The target was an XRE family transcriptional regulator from Methanomicrobiales.

Target sequence: MPRKNKAIVRRLMKKGFDARMSKHIKLVFMYNGCDTGIRTWVSHGTKEISDRLLSRMAEQLNLSRQQFLDLIDCRLDEAGLVAVYKEMHLL

Starting antibody Fv, numbered sequentially along each chain: VH: EVKLQESGPGLVAPSQSLSITCTVSGFSPEDRSVNWVRQPPGKGLEWLGMIEGEGDISYNSALKSRLSISKDNSKSQVFLKMNSLQTDDTARYYCARPLGGGGTGQLVYWGQGTSVTVSS VL: DIELTQSPASLAVSLGQRATISCRASKSVKSGSLNRMFWYQQKPGQPPKLLIYLASNRFSGVPDRFWGSGSGTDFTLNIHPVEEEDAATYYCQHGYDSTVTFGAGTKLEIK

Structure prediction before any mutation:
Amino acid sequence: MPRKNKAIVRRLMKKGFDARMSKHIKLVFMYNGCDTGIRTWVSHGTKEISDRLLSRMAEQLNLSRQQFLDLIDCRLDEAGLVAVYKEMHLL
Amino acid sequence: EVKLQESGPGLVAPSQSLSITCTVSGFSPEDRSVNWVRQPPGKGLEWLGMIEGEGDISYNSALKSRLSISKDNSKSQVFLKMNSLQTDDTARYYCARPLGGGGTGQLVYWGQGTSVTVSS
Amino acid sequence: DIELTQSPASLAVSLGQRATISCRASKSVKSGSLNRMFWYQQKPGQPPKLLIYLASNRFSGVPDRFWGSGSGTDFTLNIHPVEEEDAATYYCQHGYDSTVTFGAGTKLEIK
Repeated sequence: MPRKNKAIVRRLMKKGFDARMSKHIKLVFMYNGCDTGIRTWVSHGTKEISDRLLSRMAEQLNLSRQQFLDLIDCRLDEAGLVAVYKEMHLL
Repeated sequence: EVKLQESGPGLVAPSQSLSITCTVSGFSPEDRSVNWVRQPPGKGLEWLGMIEGEGDISYNSALKSRLSISKDNSKSQVFLKMNSLQTDDTARYYCARPLGGGGTGQLVYWGQGTSVTVSS
Repeated sequence: DIELTQSPASLAVSLGQRATISCRASKSVKSGSLNRMFWYQQKPGQPPKLLIYLASNRFSGVPDRFWGSGSGTDFTLNIHPVEEEDAATYYCQHGYDSTVTFGAGTKLEIK
């Protein structure tokens, strides 16, 4: 099922991502006020994000597809995301 | 399994251009940055630049005027070009990838490097 | 630009003793609570291997005898006890802005 670009961007921003506008909308995970380098992006012109693009965003964020869906569907909160990233040696 | 492999010309004459290809597998260069690093014989590591998954490029400021980084995501290849070679550009050239998403830290995956000698 | 000054350029350490390697940044590499400093080991004929990330965290598979410390501008890598396999060159690295800088390296020899 496709999801709306604006909703995904808004939900990630509530989970500690900073949105930066450039050639793309970049979503960068911030931790303790610091740009972690963990990020994903979407095109400005995309209104809905396909299942393929969702899988790509998950990969870019070092998450499984299910973990990413849990994140944007609010089953995984920011503290949970930090714990995942610490276990992966990303934080 | 994440792998990176560099392929280059070996020997190049001064004033010519260097072209090196980094072929990657186990990931797409659309999803991760790829960094270029060189090491002259018996000397330290020097970062040259990177291309990020979304296509943004950063260069070592001291070398920027001579460097060009590009990629072809469909071929899983990243390219380094360096113009106006001098003998002090003799080095082993590596491509490397960080552990996570984009950015420049935690370079965990490295190719074996390719040796380039600049000599007349 | 952030410059990294690594010292000493080389050292020789007896088996079982401590090796201490310093890296000083020309500007603070601390952002919030994170120190954006990394340490690598490189043996001849091999690419570098990551040892320490974010100043003090050991990467996967790195033995406890390696540890990093420091904050802001002054960082150290410690190896204790030094073992035969630790003969290598060690590099510090700053990154997380749009550029990367490596220190000049420290060659560790075992007596």

All structures and binding effects, however plausible, were computed rather than measured.

The first design combined heavy Asp31Phe and Gly101Ser. Heavy Asp31 had formed a salt bridge with target Arg56, a hydrogen bond with Gln60 and a contact with Glu59, while the heavy Gly101 backbone bonded to target Asn62. The predicted effect was strongly unfavorable. No reliable binding pose emerged, possibly because phenylalanine could not replace the polar interactions of aspartate.

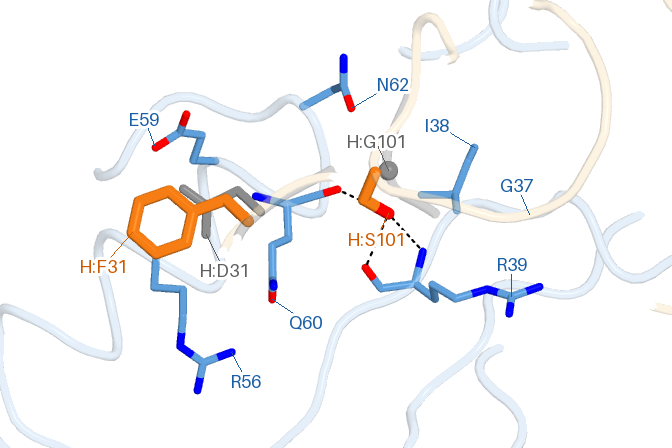
Heavy Asp31Phe and Gly101Ser near target Arg56, Glu59, Gln60 and Asn62, with old side chains gray, new ones orange and target residues blue. These views use one predicted model apiece and draw its polar contacts as dashes; a bond that most other predictions lack is treated as absent in the text.

Heavy Arg32Gly removed a side chain that had bonded to both the carboxylate and backbone of target Glu59, and the accompanying heavy Gly53Arg enlarged a residue that grazed target Trp41. Given these substitutions, the model expected greatly diminished binding. The complex was uncertain, and either a lost charge pair or crowding near the tryptophan could have been responsible.

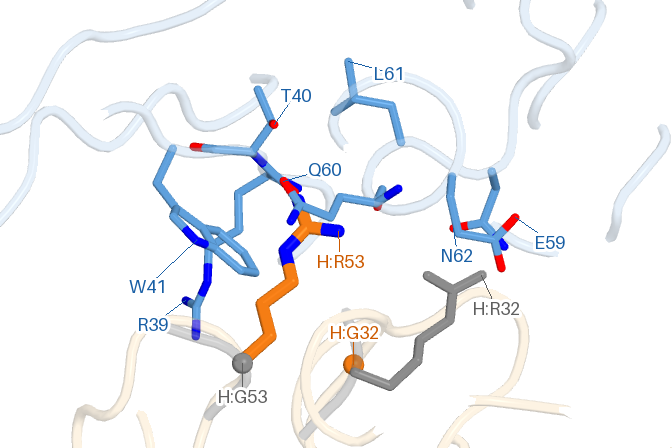
Heavy Gly53Arg and Arg32Gly overlaid on the earlier pose, near target Trp41 and Glu59.

The next design carried heavy Ser28Thr, Gly102Ala and Gly103Tyr with light Ser60Asn. Heavy Ser28 had hydrogen-bonded to target Arg56, and heavy Gly102 to target Gly37 through their backbones. Heavy Gly103 had brushed target Gly37 and Arg39, as light Ser60 had target His89. This design plausibly bound far worse, according to the prediction. Without a dependable pose, the cause remained open.

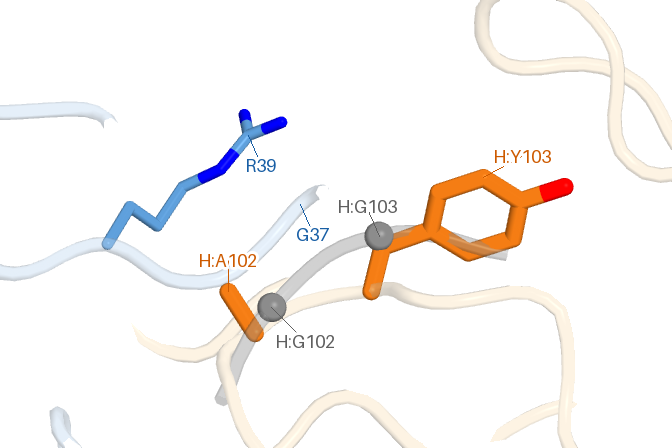
Heavy Gly103Tyr and Gly102Ala beside target Gly37 and Arg39.

Heavy Glu30Gln and Asp56Tyr replaced acids that had formed salt bridges with target Arg56 and Lys26, respectively. Per the model, the pair probably lowered affinity. The antibody adopted a different pose, with heavy Gln30 grazing target Gln66 and heavy Tyr56 against target Arg65, suggesting that one or both bridges had helped orient it.

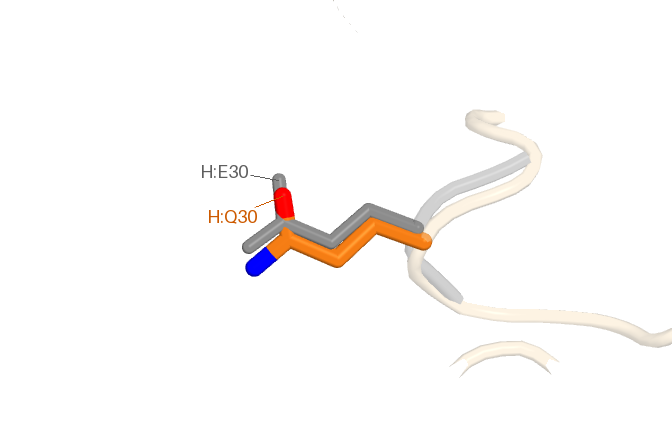
Heavy Glu30Gln, with the earlier binder overlaid on the new pose and no target residue close enough to draw.

Heavy Gly101Tyr was paired with light Tyr53Pro. The glycine backbone had bonded to target Asn62, and the framework tyrosine had packed against and hydrogen-bonded to target His89. The variant was predicted to bind much more weakly than the working design. It could not be placed reliably, perhaps because proline offered neither an aromatic ring nor a hydroxyl, or because the heavy loop needed glycine's flexibility.

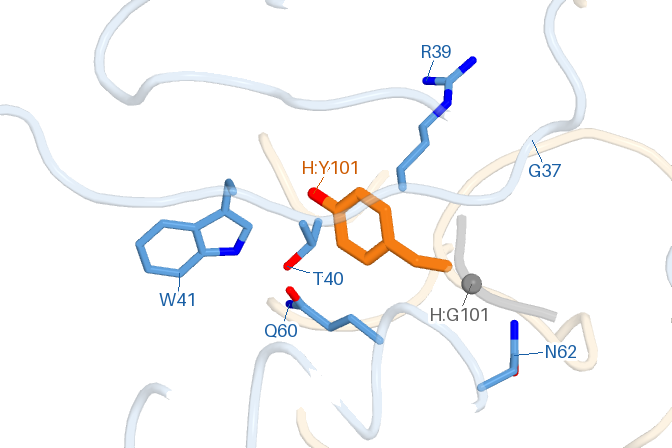
Heavy Gly101Tyr near target Arg39, Trp41, Gln60 and Asn62.

Heavy Arg32Tyr, Leu99Ile and Gly102Val were combined with light Phe59Leu. Heavy Arg32 and Gly102 had bonded to target Glu59 and Gly37, respectively. Heavy Leu99 had rested on target His89 and Leu90, its backbone bonded to Asn62, and light Phe59 had met the same histidine. The computed effect was highly unfavorable. No clear pose resulted, and no single substitution could be blamed.

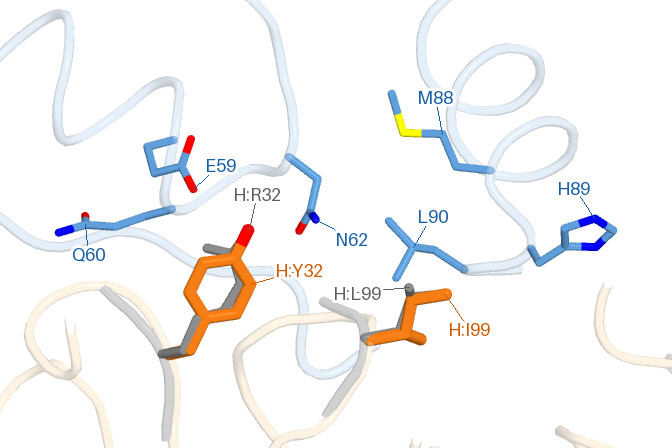
Heavy Leu99Ile and Arg32Tyr overlaid on the earlier pose, near target Glu59, Asn62, His89 and Leu90.

Light Tyr53Ile and Arg58Lys altered two neighbors of target His89, which the tyrosine had bonded to and the arginine only skimmed. The model expected sharply diminished binding. Light Ile53 still packed against the histidine without a hydrogen bond, and light Lys58 stayed marginal. Heavy Leu99, heavy Gln106 and light Phe59 lost their contacts with that histidine, suggesting that the tyrosine had helped position it.

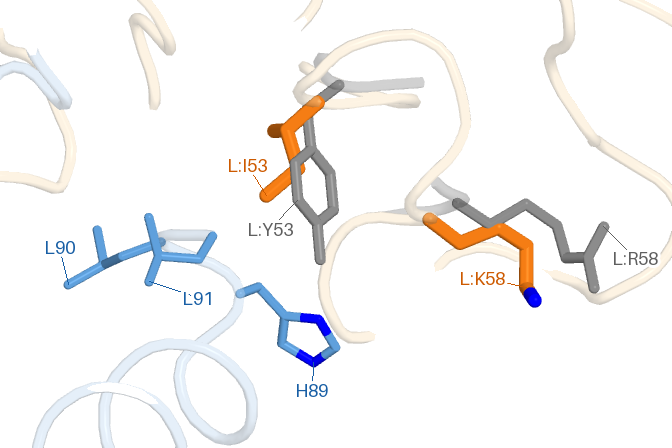
Light Tyr53Ile and Arg58Lys beside target His89, Leu90 and Leu91.

Light Tyr53Leu changed the same partner of target His89, alongside light Tyr96Phe at a position without persistent target contact. With both in place, the modelled antibody plausibly bound much worse. Its pose was unresolved, consistent with an aliphatic side chain being a poor substitute for light Tyr53.

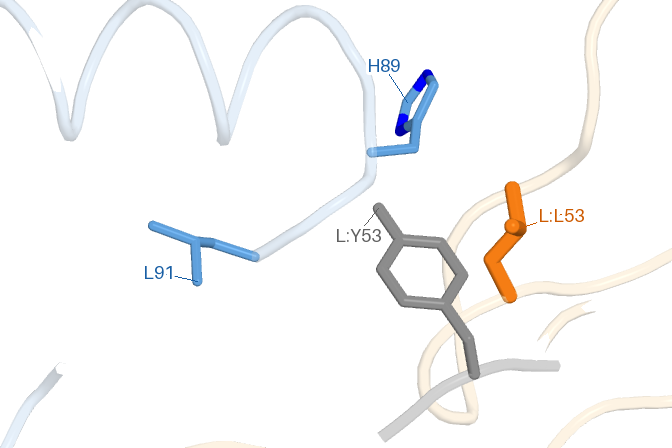
Light Tyr53Leu beside target His89 and Leu91.

Another design joined heavy Asp31Asn and Gly103Asp to light Ser31Thr and Leu34Met. Heavy Asp31 had paired with target Arg56, and heavy Gly103 had brushed target Gly37 and Arg39. Both light residues had contacted target Cys34, the leucine also reaching Tyr31. Per the model, affinity probably fell. The light contacts persisted, and heavy Asn31 hydrogen-bonded to target Glu59 and Gln60 but lost the salt bridge, a possible cause. The backbone bond to target Gly37 also moved from heavy Gly102 to Asp103, and heavy Leu99 released target Asn62.

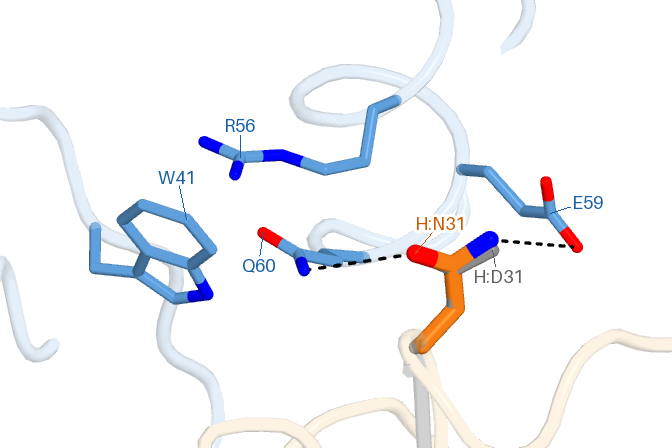
Heavy Asp31Asn near target Arg56, Glu59 and Gln60.

Heavy Leu99Val shortened the side chain lying on target His89 and Leu90, while light Ser33His replaced a hydrogen-bond partner of target Asn32. Predicted binding was far weaker than for the working design. No trustworthy pose was found, though valine may have lacked the shape to fill the leucine's site.

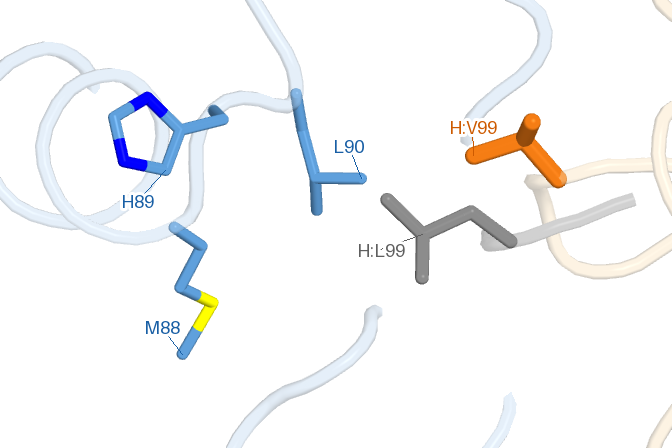
Heavy Leu99Val beside target Met88, His89 and Leu90.

Heavy Gly103Pro was tested with light Leu34Met. The glycine had lightly touched target Gly37 and Arg39, and the leucine had packed against target Tyr31 and Cys34. The predicted effect was favorable, and this became the working design. Heavy Pro103 grazed target Thr36 and Leu90, while light Met34 kept only target Cys34. Heavy Glu54 lost its packing against target Lys26 and Trp41, and heavy Leu99 its bond to target Asn62. These contacts did not explain the gain.

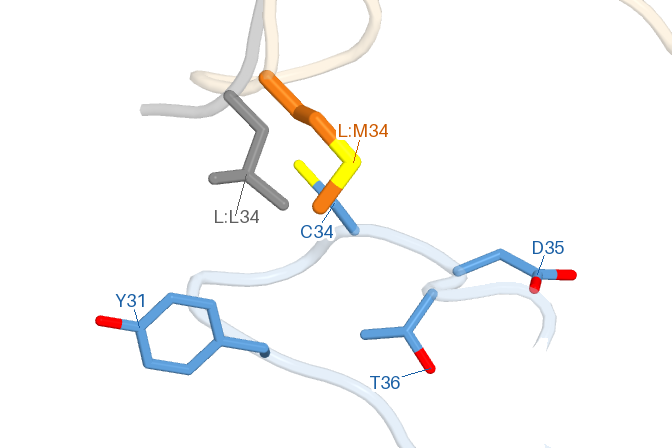
Light Leu34Met near target Tyr31 and Cys34.

The following design reverted the proline through heavy Pro103Gly and added heavy Gln106Asn, light Leu54Phe and light Ser60Tyr. The proline had skimmed target Thr36 and Leu90, and the glutamine had bonded to the target His89 backbone. The leucine and serine had rested on target Leu91 and His89, respectively. Given these substitutions, the model expected improved binding, and all were carried forward.

Light Tyr60 packed against target His89, light Phe54 brushed target Cys34, Thr36 and Leu90, and heavy Gly103 and Asn106 made no lasting contact. Heavy Glu54 recovered its packing. Heavy Leu99 left target His89 but regained its bond to target Asn62, while heavy Arg32 and Gly101 lost theirs. More aromatic surface around the histidine may have helped, although no substitution was tested alone.

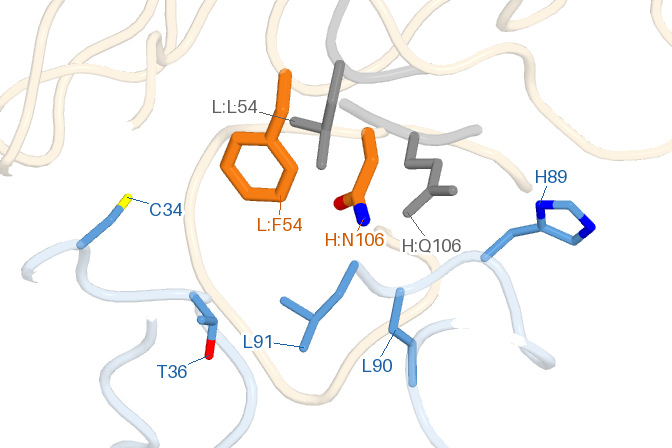
Light Leu54Phe and heavy Gln106Asn near target Cys34, Thr36, His89, Leu90 and Leu91.

Heavy Glu54Ile and light Tyr53Ile came next. The glutamate had lain against target Trp41 and formed a salt bridge with Lys26. The tyrosine by then contacted target His89 and Leu91, bonding to the latter's backbone. With these in place, the antibody plausibly bound worse in the model. Heavy Ile54 kept the packing but not the bridge, and light Ile53 only packed against target Leu91. Nonpolar contact apparently could not replace the polar bonds.

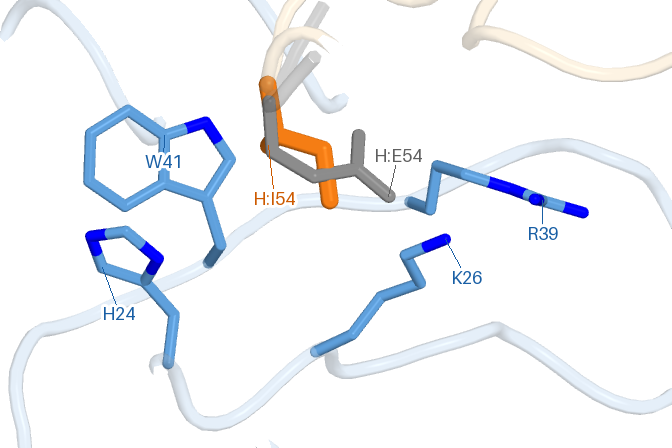
Heavy Glu54Ile near target Lys26 and Trp41.

Heavy Gly53Glu, Asp56Asn and Leu99Arg were combined with light Phe54Lys. The original heavy residues had, respectively, grazed target Trp41, paired with Lys26, and engaged Asn62 and Leu90. The phenylalanine had skirted target Cys34, Thr36 and Leu90. Per the model, affinity probably dropped steeply. The pose was indeterminate, but new charges near target Leu90 or the missing salt bridge could have contributed.

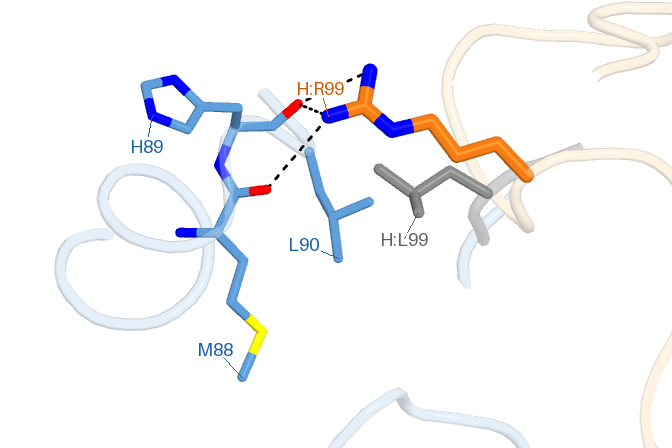
Heavy Leu99Arg beside target Met88, His89 and Leu90.

Heavy Arg32Glu and Glu54Ser replaced the salt-bridge partners of target Glu59 and Lys26. The variant was expected to bind far more weakly than the working design. No convincing complex formed, perhaps because both bridges were removed and an acid would have faced target Glu59.

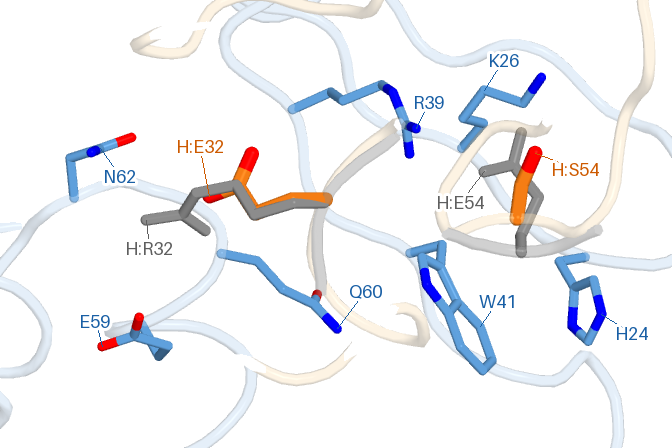
Heavy Glu54Ser and Arg32Glu overlaid on the earlier pose, near target Lys26, Trp41 and Glu59.

Heavy Ser33Tyr enlarged a residue with no consistent target contact, and heavy Leu99Met changed the one engaging target Asn62 and Leu90. Their computed effect was strongly unfavorable. The pose remained uncertain, leaving tyrosine's bulk and methionine's different shape as possible causes.

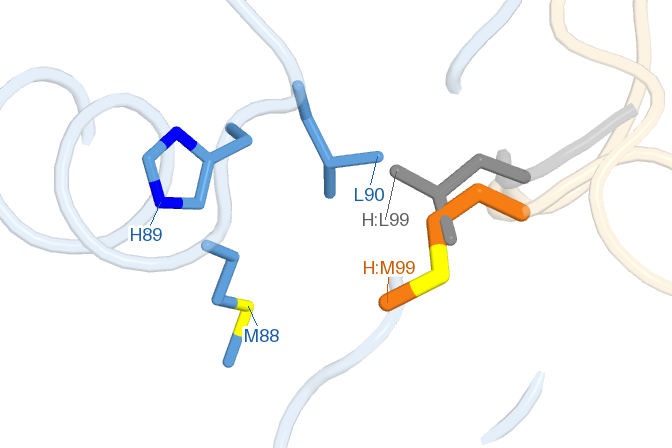
Heavy Leu99Met beside target Met88, His89 and Leu90.

The best design carried heavy Gln106Asn and light Leu34Met, Leu54Phe and Ser60Tyr. It had a confidently modelled interface and was predicted to bind far better than the starting antibody.

Final sequence: VH: EVKLQESGPGLVAPSQSLSITCTVSGFSPEDRSVNWVRQPPGKGLEWLGMIEGEGDISYNSALKSRLSISKDNSKSQVFLKMNSLQTDDTARYYCARPLGGGGTGNLVYWGQGTSVTVSS VL: DIELTQSPASLAVSLGQRATISCRASKSVKSGSMNRMFWYQQKPGQPPKLLIYFASNRFYGVPDRFWGSGSGTDFTLNIHPVEEEDAATYYCQHGYDSTVTFGAGTKLEIK

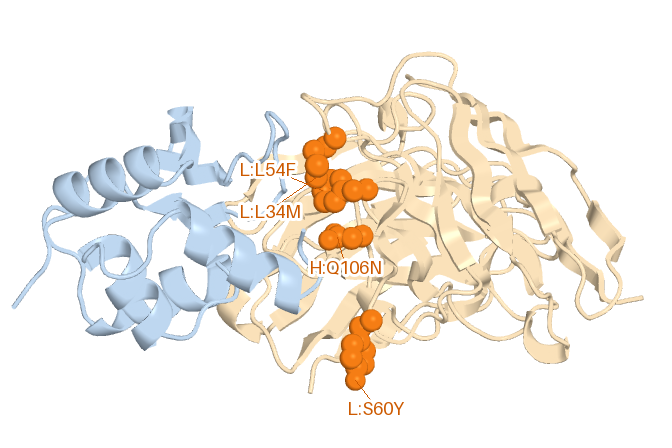
The final complex, with the target pale blue, the binder pale orange and side chains that differ from the start as orange spheres.

Overall, the predictions favored complementary charges on the heavy chain: Glu30 and Asp31 for target Arg56, Arg32 for target Glu59, and Glu54 and Asp56 for target Lys26. Heavy Glu52, never varied, paired with target Arg39. They also favored heavy Leu99 against target Leu90, glycines at heavy 101 and 102, and aromatic light Tyr53, Phe59 and Tyr60 around target His89. Light Ser31, Ser33, Met34 and Arg36 covered the target loop from Tyr31 to Asp35. Because substitutions came in groups, each preference remained an inference, but the predictions argued against neutralizing or reversing the paired charges, enlarging those glycines, or replacing heavy Leu99 or light Tyr53, even with other hydrophobic residues.